The target is a glyoxalase/extradiol ring-cleavage dioxygenase.

Target sequence: MRPFHLALPCANLQETRAFYTNVLGCKVGREDETWVDLDLFGHQLVFHYCGGAVLEQYFNPVDKHQVPMPHFGVILKPQQFDELAARLRGNVNFVIEPCRRFKGTPGEQDTMFFHDNNGYALEFKAFEDDRFIFEPFVD

Starting minibinder sequence: DEERRRRNYLRYLSRVYGLPPEEVEAIGRAHGAVDREMLRAVRRRAGFPPAKGRDLLLDFYLRR

Here is the predicted structure of the unmutated complex.
């Protein structure tokens, strides 16, 4: 599978770099005066400083939660998810605390949501059975 | 809940700016509130230049 690529504007380049490295634990790829590449679990995430502009954020109700929109992240292996969740506890204010959803169904998964320094929402997930990442949820 | 939110935000600042958590807590106490002036004090203590963009995470924290 080839890496995904995402580029976003950021409010503050130095703080964004520091969030993704110090808080989230990513490694920096290339960087310049106005942009930085980050290795987000093998995917390329790029932030550009564009005068402080950021994308608009809102919330959408799903399954008893107000889900932030837009959001992005990675589907991790269960152990990677647990390690990241442990790293983040006490260091971020979660929108949705790490929790198990859809228990007892094929779509059973762990999920967590939090904001980066720009206000962007990040979601990390782990499926109990990776087959159901793409298969439909059936009863 | 409110105290946990404050503690988490200050620890976030500690991680981002590379300051000891106790030092960020001291700045927070001296200011009495989590606000823009407190954040400026943290940045100044850490040697970060003035922010060129907005502090959207602080704005989000303050709305809650």
């Amino acid at each position: 599978m080839r890496p995904f690529h995402l580029a976003l504007p950021c409010a503050n380049l130095q703080e964004t770099r520091a969030f993704y490295t110090n808080v989230l634990g990513c490694k920096v790829g290339r960087e310049d005066e106005t942009w930085v590449d980050l290795d987000l679990f093998g995917h390329q995430l790029v932030f550009h400083y564009c005068g402080g502009a950021v994308l608009e954020q809102y919330f959408n109700p799903v399954d008893k939660h107000q889900v932030p929109m837009p959001h992005f992240g990675v589907i991790l292996k269960p152990q990677q998810f647990d390690e990241l969740a442990a790293r983040l506890r006490g260091n971020v204010n979660f929108v949705i605390e790490p929790c198990r959803r859809f228990k007892g169904t094929p779509g059973e998964q762990d999920t967590m949501f939090f904001h980066d320094n720009n206000g962007y929402a990040l979601e990390f997930k782990a499926f109990e059975d990776d087959r159901f990442i793409f298969e439909p949820f059936v009863d | 809940d409110e105290e946990r939110r404050r503690r988490n935000y200050l620890r976030y600042l500690s991680r981002v700016y590379g300051l000891p958590p106790e030092e960020v807590e001291a700045i927070g106490r001296a200011h009495g509130a989590v606000d823009r002036e407190m954040l400026r004090a943290v940045r100044r203590r850490a040697g970060f230049p003035p922010a060129k963009g907005r502090d959207l995470l602080l704005d989000f924290y303050l709305r809650r």

Nothing here is measured at the bench: every structure and every effect on binding is a computed prediction.

## Mutant 1: Tyr12→Met

We begin in the binder's first helix with Tyr12→Met, which is predicted to make a far better binder than the starting design. The tyrosine rests against the target's Phe19 and Val23. Methionine keeps only Phe19, but the binder's Val16 now reaches that ring too. A slimmer, flexible, nonpolar side chain probably lets the helix settle more snugly on this hydrophobic patch. This mutant becomes the running best.

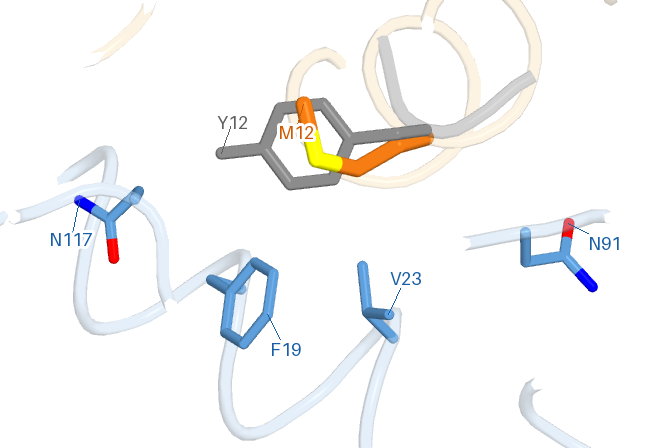
Tyr12→Met, with the old side chain in gray, the new one in orange, and the target's Phe19, Val23, Asn91 and Asn117 in blue. Only one of the repeated predictions is pictured each time, with dashes for its possible hydrogen bonds; the discussion ignores those that don't recur across predictions.

## Mutant 2: Met12→Ala

The replacement is Met12→Ala, and the prediction is binding greatly weakened relative to the running best. Where methionine lies against the target's Phe19, alanine leaves the binder with no reliable placement. A lone methyl group is presumably too short to fill the space, so we keep Met12.

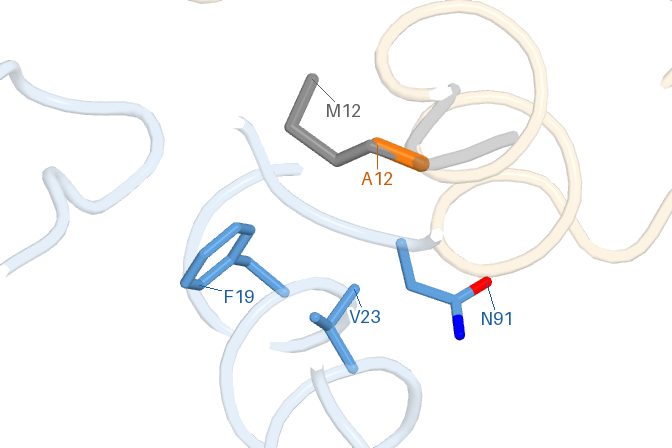
Met12→Ala beside the target's Phe19, Val23 and Asn91.

## Mutant 3: Arg4→Gln

Here is the prediction for Arg4→Gln, early in the first helix: binding is down. Arginine forms a salt bridge with the target's Glu97, whereas neutral glutamine only grazes the target's Asn93. Losing the charge pair is a likely cause, although other contacts also rearrange, and the binder's Arg11 loses its hydrogen bond to the backbone of the target's Gly90. Arg4 stays.

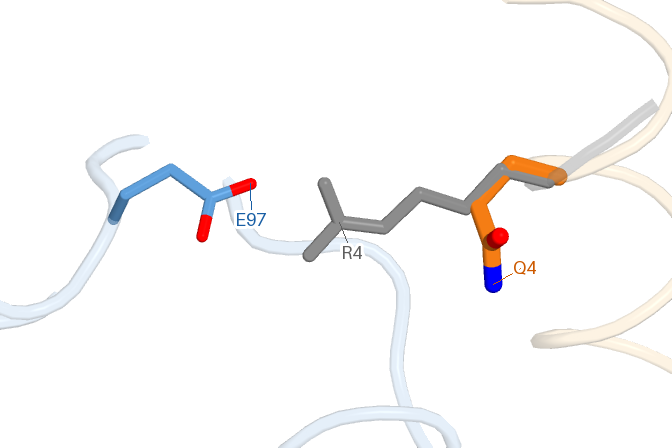
Arg4→Gln with the target's Glu97.

## Mutant 4: Phe48→Asp

We examine Phe48→Asp, in a binder loop, and the computed result is a loss of binding relative to the running best. The ring lies against the target's Gln14 and Glu15, while aspartate finds no lasting contact. Either the missing ring or a negative charge near that glutamate could be responsible. We keep Phe48.

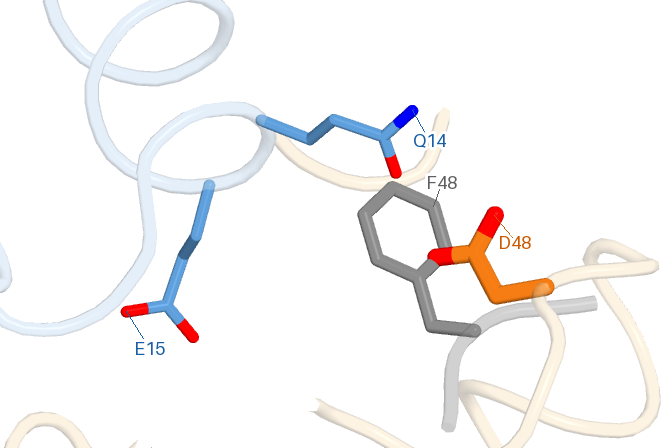
Phe48→Asp with the target's Gln14 and Glu15.

## Mutant 5: Leu56→Thr

With Leu56→Thr applied at the start of the binder's fourth helix, binding is expected to be roughly maintained. Leucine touches the target's Val54 and Asn118. Threonine keeps the latter and adds a hydrogen bond to the backbone of the target's Asn117. It looks like an even trade of nonpolar contact for polar, and the running best stands.

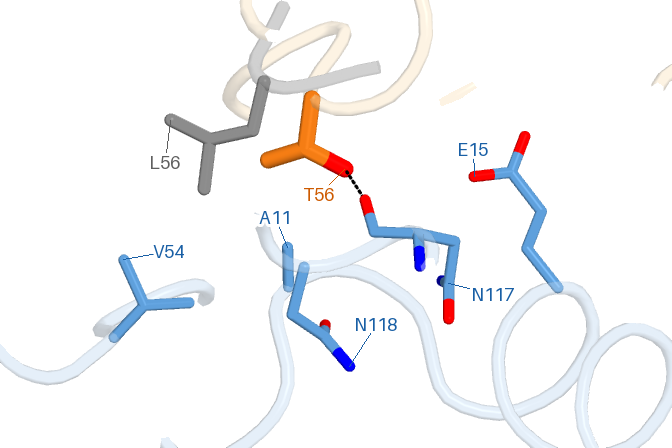
Leu56→Thr among the target's Ala11, Glu15, Val54, Asn117 and Asn118.

## Mutant 6: Val16→Lys

Back in the first helix, the Val16→Lys mutant is predicted to be a far worse binder than the running best. Valine sits against the target's Phe19; with lysine, no trustworthy arrangement of the complex emerges. A long, charged side chain is probably hard to accommodate on this hydrophobic patch, even with the target's Glu15 nearby. Val16 remains.

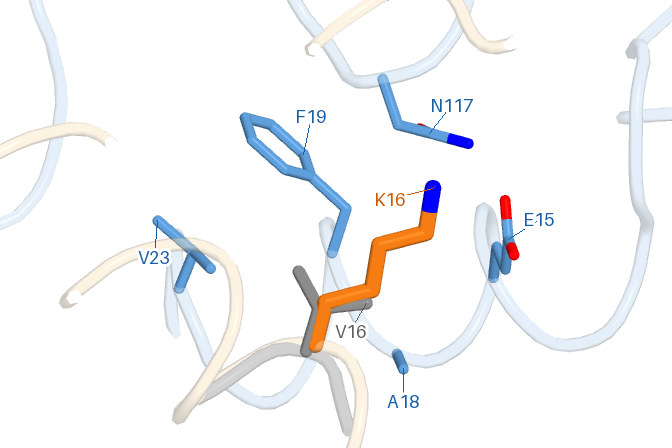
Val16→Lys laid onto the earlier design's pose, with the target's Glu15, Ala18, Phe19, Val23 and Asn117.

## Mutant 7: Leu56→Pro

The replacement is Leu56→Pro, and modelled binding is improved relative to the running best. On the target, proline keeps leucine's contact with Asn118 and exchanges Val54 for Gly119. Elsewhere, the binder's Arg11 loses its hold on the target's Gly90.

Proline disrupts the middle of a helix but often suits the first turn, so its rigid ring may steady the start of the fourth helix against this target loop. We carry Pro56 forward alongside Met12.

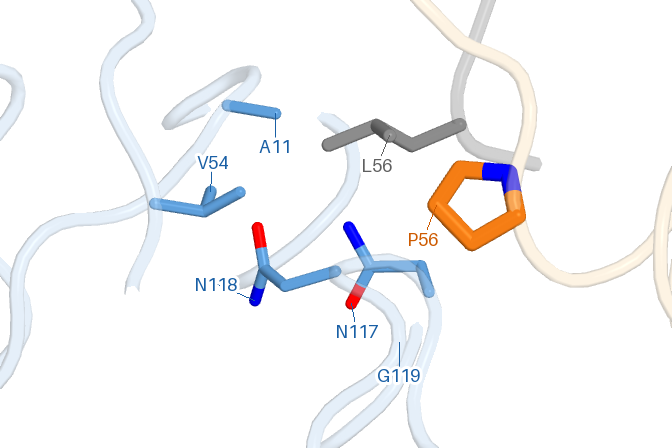
Leu56→Pro among the target's Ala11, Val54, Asn117, Asn118 and Gly119.

## Mutant 8: Phe48→Gln

Here is the call for Phe48→Gln: predicted binding is essentially flat. Glutamine gives up the ring's packing against the target's Gln14 and Glu15 and merely brushes the former. Meanwhile, the binder's Val16 and Pro56 reach the target's Glu15 and Val54, respectively. The ring seems dispensable, which points toward charge as aspartate's problem. With nothing gained, Phe48 stays.

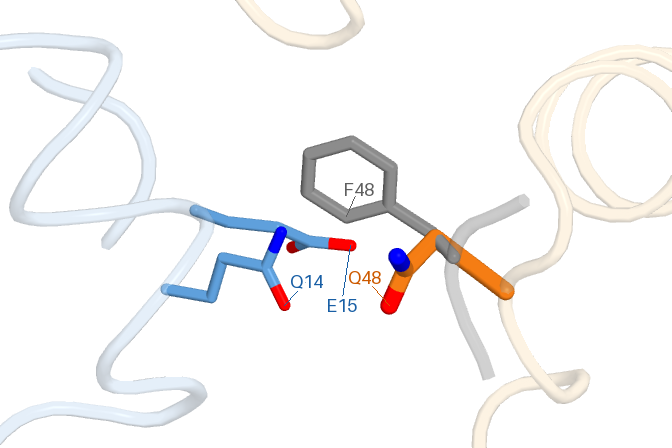
Phe48→Gln with the target's Gln14 and Glu15.

## Mutant 9: Asn8→Ser

For Asn8→Ser, in the first helix, the computed result is near parity with the running best. Asparagine touches the target's Gly90 and Val92 and forms hydrogen bonds in that same loop, to the Val92 backbone and to Asn93. Serine retains only the Gly90 contact. Those bonds apparently add little, perhaps because water can satisfy the same groups. We keep Asn8.

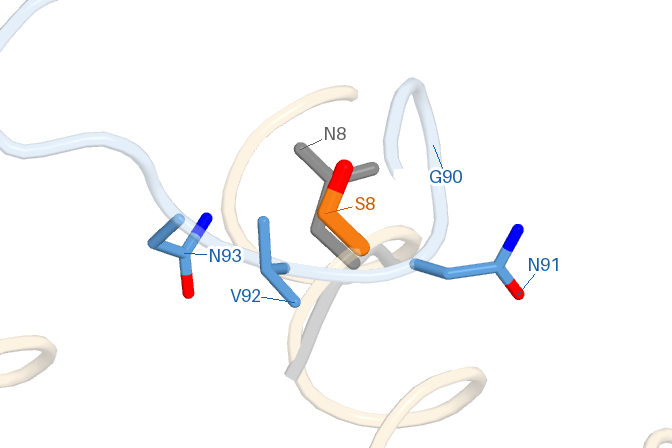
Asn8→Ser beside the target's Gly90, Asn91, Val92 and Asn93.

## Mutant 10: Asn8→Thr

With Asn8→Thr applied, binding is predicted to hold about level. Threonine replaces asparagine's hydrogen bonds with packing along the target's Gly90 through Asn93, and the binder's Arg11 gains a hydrogen bond to the target's Asn91. Several small polar side chains thus seem to serve equally well, and the running best is unchanged.

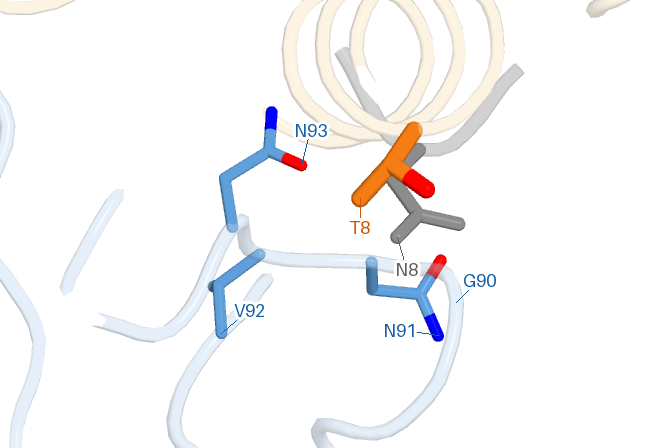
Asn8→Thr beside the target's Gly90, Asn91, Val92 and Asn93.

## Mutant 11: Phe48→Arg

The Phe48→Arg mutant is modelled as about as good a binder as the running best. Arginine loses the ring's contact with the target's Glu15, but lies against the neighboring Gln14 and hydrogen-bonds to it. The binder's Val16, Pro56 and Arg63 also gain contacts, without net benefit. Of the side chains tried here, only the acidic one does harm, consistent with repulsion from the glutamate. Phe48 is retained.

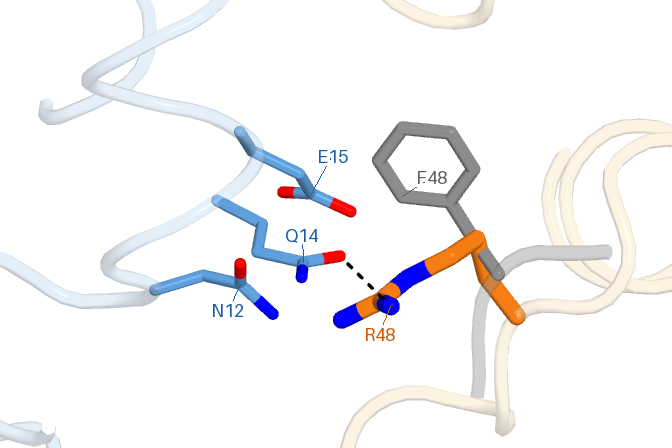
Phe48→Arg with the target's Asn12, Gln14 and Glu15.

## Mutant 12: Arg5→Gln and Tyr9→Phe

The replacements are Arg5→Gln and Tyr9→Phe, both in the first helix, and predicted binding is essentially unchanged. Like arginine, Gln5 rests on the target's Asn93 and hydrogen-bonds to it through its own backbone, which may be why the side chain can vary. Either ring at binder position 9 only skims that asparagine. Neither replacement is kept.

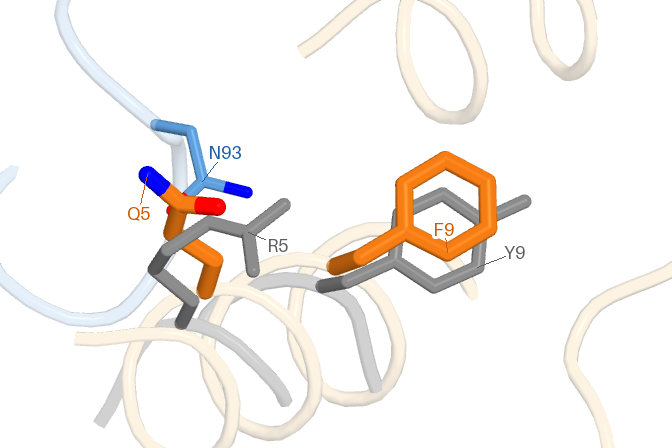
Arg5→Gln and Tyr9→Phe with the target's Asn93.

## Mutant 13: Tyr9→Glu and Arg54→Ser

Here is the prediction for Tyr9→Glu in the first helix, together with Arg54→Ser in a loop: binding is sharply down. Both positions hardly reach the target, before or after. Elsewhere, the binder's Pro56 and Tyr61 gain contacts, but its Arg4 loses the salt bridge to the target's Glu97.

Both replacements make the binder more negative, which may be unwelcome at a site bearing several acidic residues. Still, the local contacts do not explain so large a drop, and we cannot blame either replacement alone. Both are discarded.

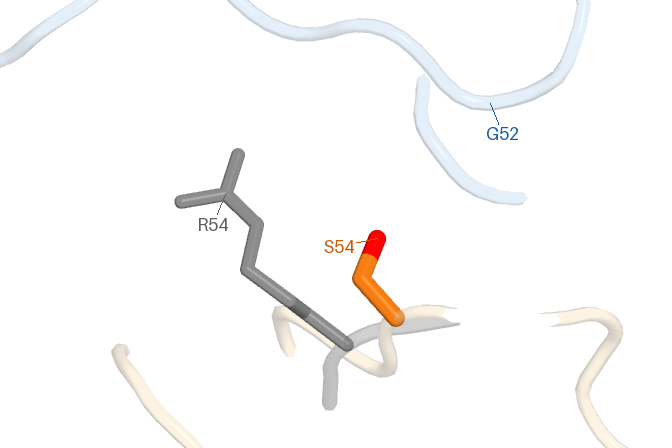
Arg54→Ser near the target's Gly52, with the old binder laid onto the new pose.

## Mutant 14: Arg43→Met

We turn to Arg43→Met in the third helix, and computed binding is on a par with the running best. Arginine makes a salt bridge with the target's Glu15, which methionine scarcely contacts. That bridge appears to contribute little, possibly because the attraction only just repays the cost of shedding water. Arg43 stays.

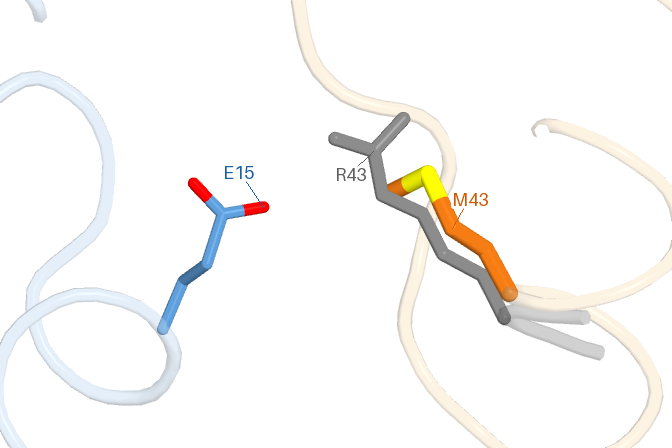
Arg43→Met with the target's Glu15.

## Mutant 15: Tyr17→Arg and Arg54→Ala

With Tyr17→Arg in the first helix and Arg54→Ala in the loop, binding is expected to be greatly reduced. Tyr17 lies against the target's Glu15 and hydrogen-bonds to it, while Arg54 only grazes the target's Val54. The mutant cannot be placed on the target with confidence.

Arginine might look like a natural partner for glutamate, but it may not reproduce the ring's fit. However, both mutants that remove the binder's Arg54 fare badly, so the cause remains open. We keep both original residues.

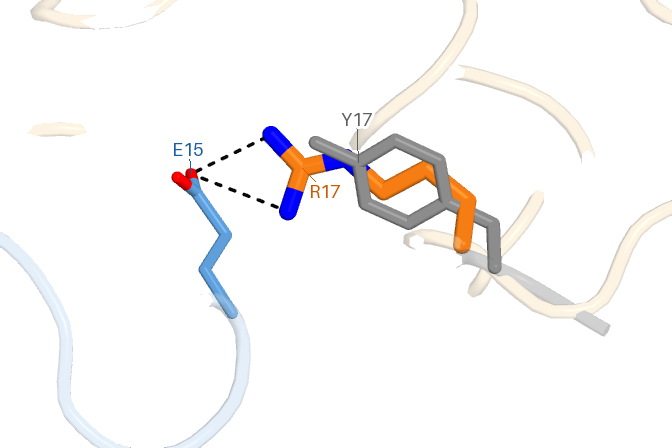
Tyr17→Arg with the target's Glu15.

## Mutant 16: Tyr61→Phe

In the fourth helix, Tyr61→Phe gives a binder predicted to be about as good as the running best. Either ring makes only glancing contact with the target's Asn93, so the hydroxyl seems unimportant. The binder's Arg11 regains its hydrogen bond to the backbone of the target's Gly90, to no evident advantage. Tyr61 remains.

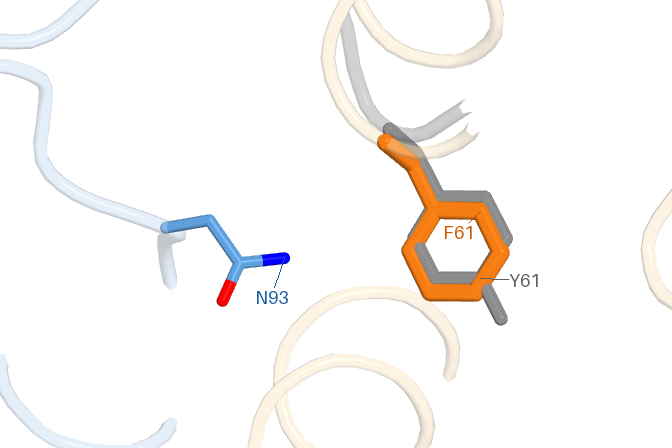
Tyr61→Phe with the target's Asn93.

## Mutant 17: Arg11→Tyr

The replacement is Arg11→Tyr, in the first helix, and modelled binding is weakened relative to the running best. Arginine lightly brushes the target's Gly90 and Asn91, whereas tyrosine settles against the latter. The binder's Arg15 also gains a hydrogen bond to the backbone of the target's Asn22. These added contacts do not account for the loss, though removing a positive charge might. We keep Arg11.

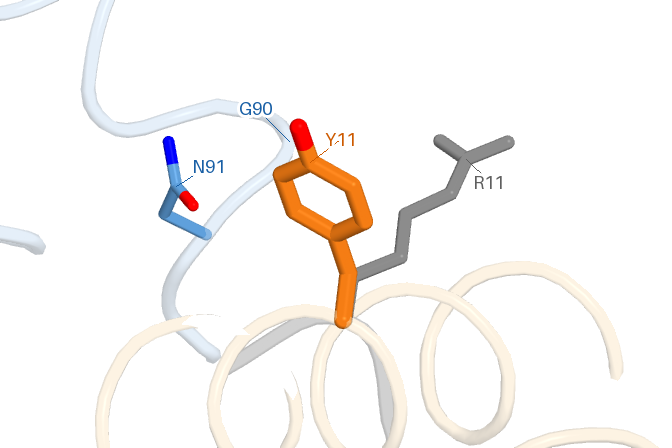
Arg11→Tyr beside the target's Gly90 and Asn91.

## Mutant 18: Pro56→Asp

Here is the call for Pro56→Asp: predicted binding is down steeply. Proline nestles against the target's Asn118 and Gly119, but aspartate holds no stable contact, and the binder shifts. Its Leu57 leaves the target's Asn117 for Ala11, and new contacts elsewhere fail to compensate. Since leucine, threonine and proline are all accommodated, the likely trouble is charge, perhaps because the target's Glu15 is close. Pro56 stays.

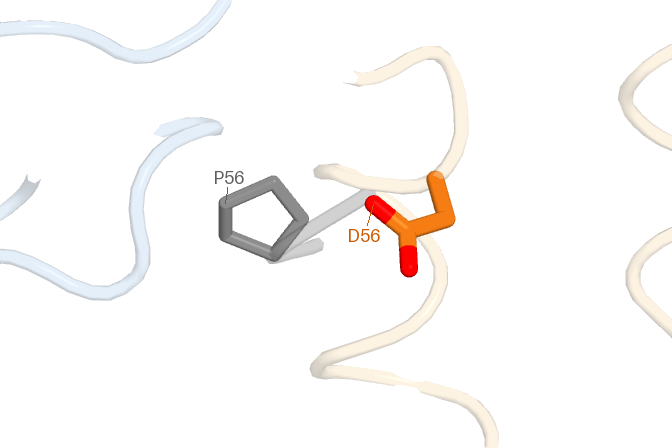
Pro56→Asp, with the old binder laid onto the new pose and no target residue drawn.

## Mutant 19: Arg15→Leu and Phe60→Leu

We examine Arg15→Leu in the first helix together with Phe60→Leu in the fourth, and the computed result is a gain in binding over the running best. Arg15 touches the target's Asn22, Val23 and Asn91, but sits near the like charge of the target's Arg87. Leucine removes that pairing and gives up a hydrogen bond to Asn91, while keeping the backbone hydrogen bond to Asn22 and the packing against Val23 and Asn91.

Phe60 touches the target's Asn93, Val95 and His115; Leu60 keeps only His115. The binder's Arg11, Val16 and Pro56 all gain contacts. Relief of repulsion and a closer fit are both plausible, but neither replacement is tested alone. Both are carried forward.

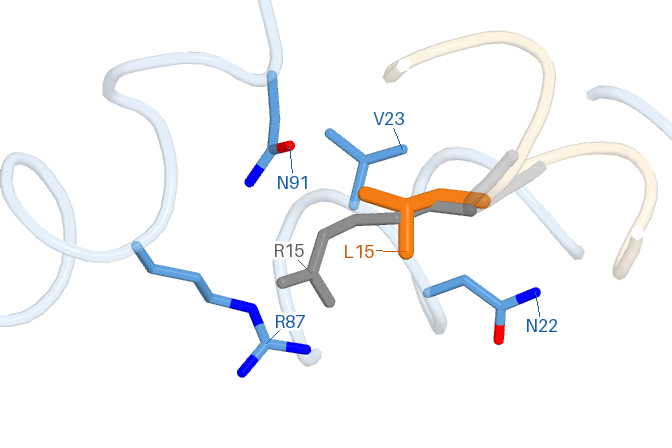
Arg15→Leu among the target's Asn22, Val23, Arg87 and Asn91.

## What this target wants from a binder

The best design overall is mutant 19, which carries Tyr12→Met, Arg15→Leu, Leu56→Pro and Phe60→Leu. It is predicted to bind far better than the starting design, and its interface is modelled with confidence.

Final sequence: DEERRRRNYLRMLSLVYGLPPEEVEAIGRAHGAVDREMLRAVRRRAGFPPAKGRDPLLDLYLRR

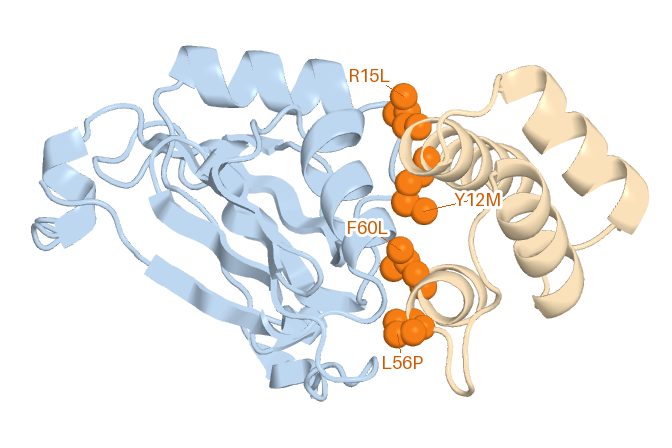
The whole final complex, with the target in pale blue, the binder in pale orange, and side chains that differ from the start as orange spheres.

The predictions favor a nonpolar face on the binder's first helix, set against the target's Phe19 and Val23. Binder position 12 does best with methionine, which is longer than alanine and slimmer than tyrosine, and position 16 with compact valine. At the start of the fourth helix, they favor an uncharged residue at position 56, preferably proline, against the target's loop around Asn118. Leucines at binder positions 15 and 60 are favored as a pair, facing the target's Val23 and His115, respectively.

Around this core, the predictions support keeping the binder's Arg4 and Arg11, although Arg4's salt bridge is not among the final design's contacts. Its Tyr17, Arg54 and an aromatic residue at position 9 are prudent to retain, on the weaker evidence of paired replacements. Binder positions 5, 8, 43, 48 and 61 allow some latitude, even where a hydrogen bond or salt bridge is lost.

The things to avoid in the binder, by these predictions, are a tiny side chain at position 12, lysine at position 16, and a negative charge at position 48 or 56.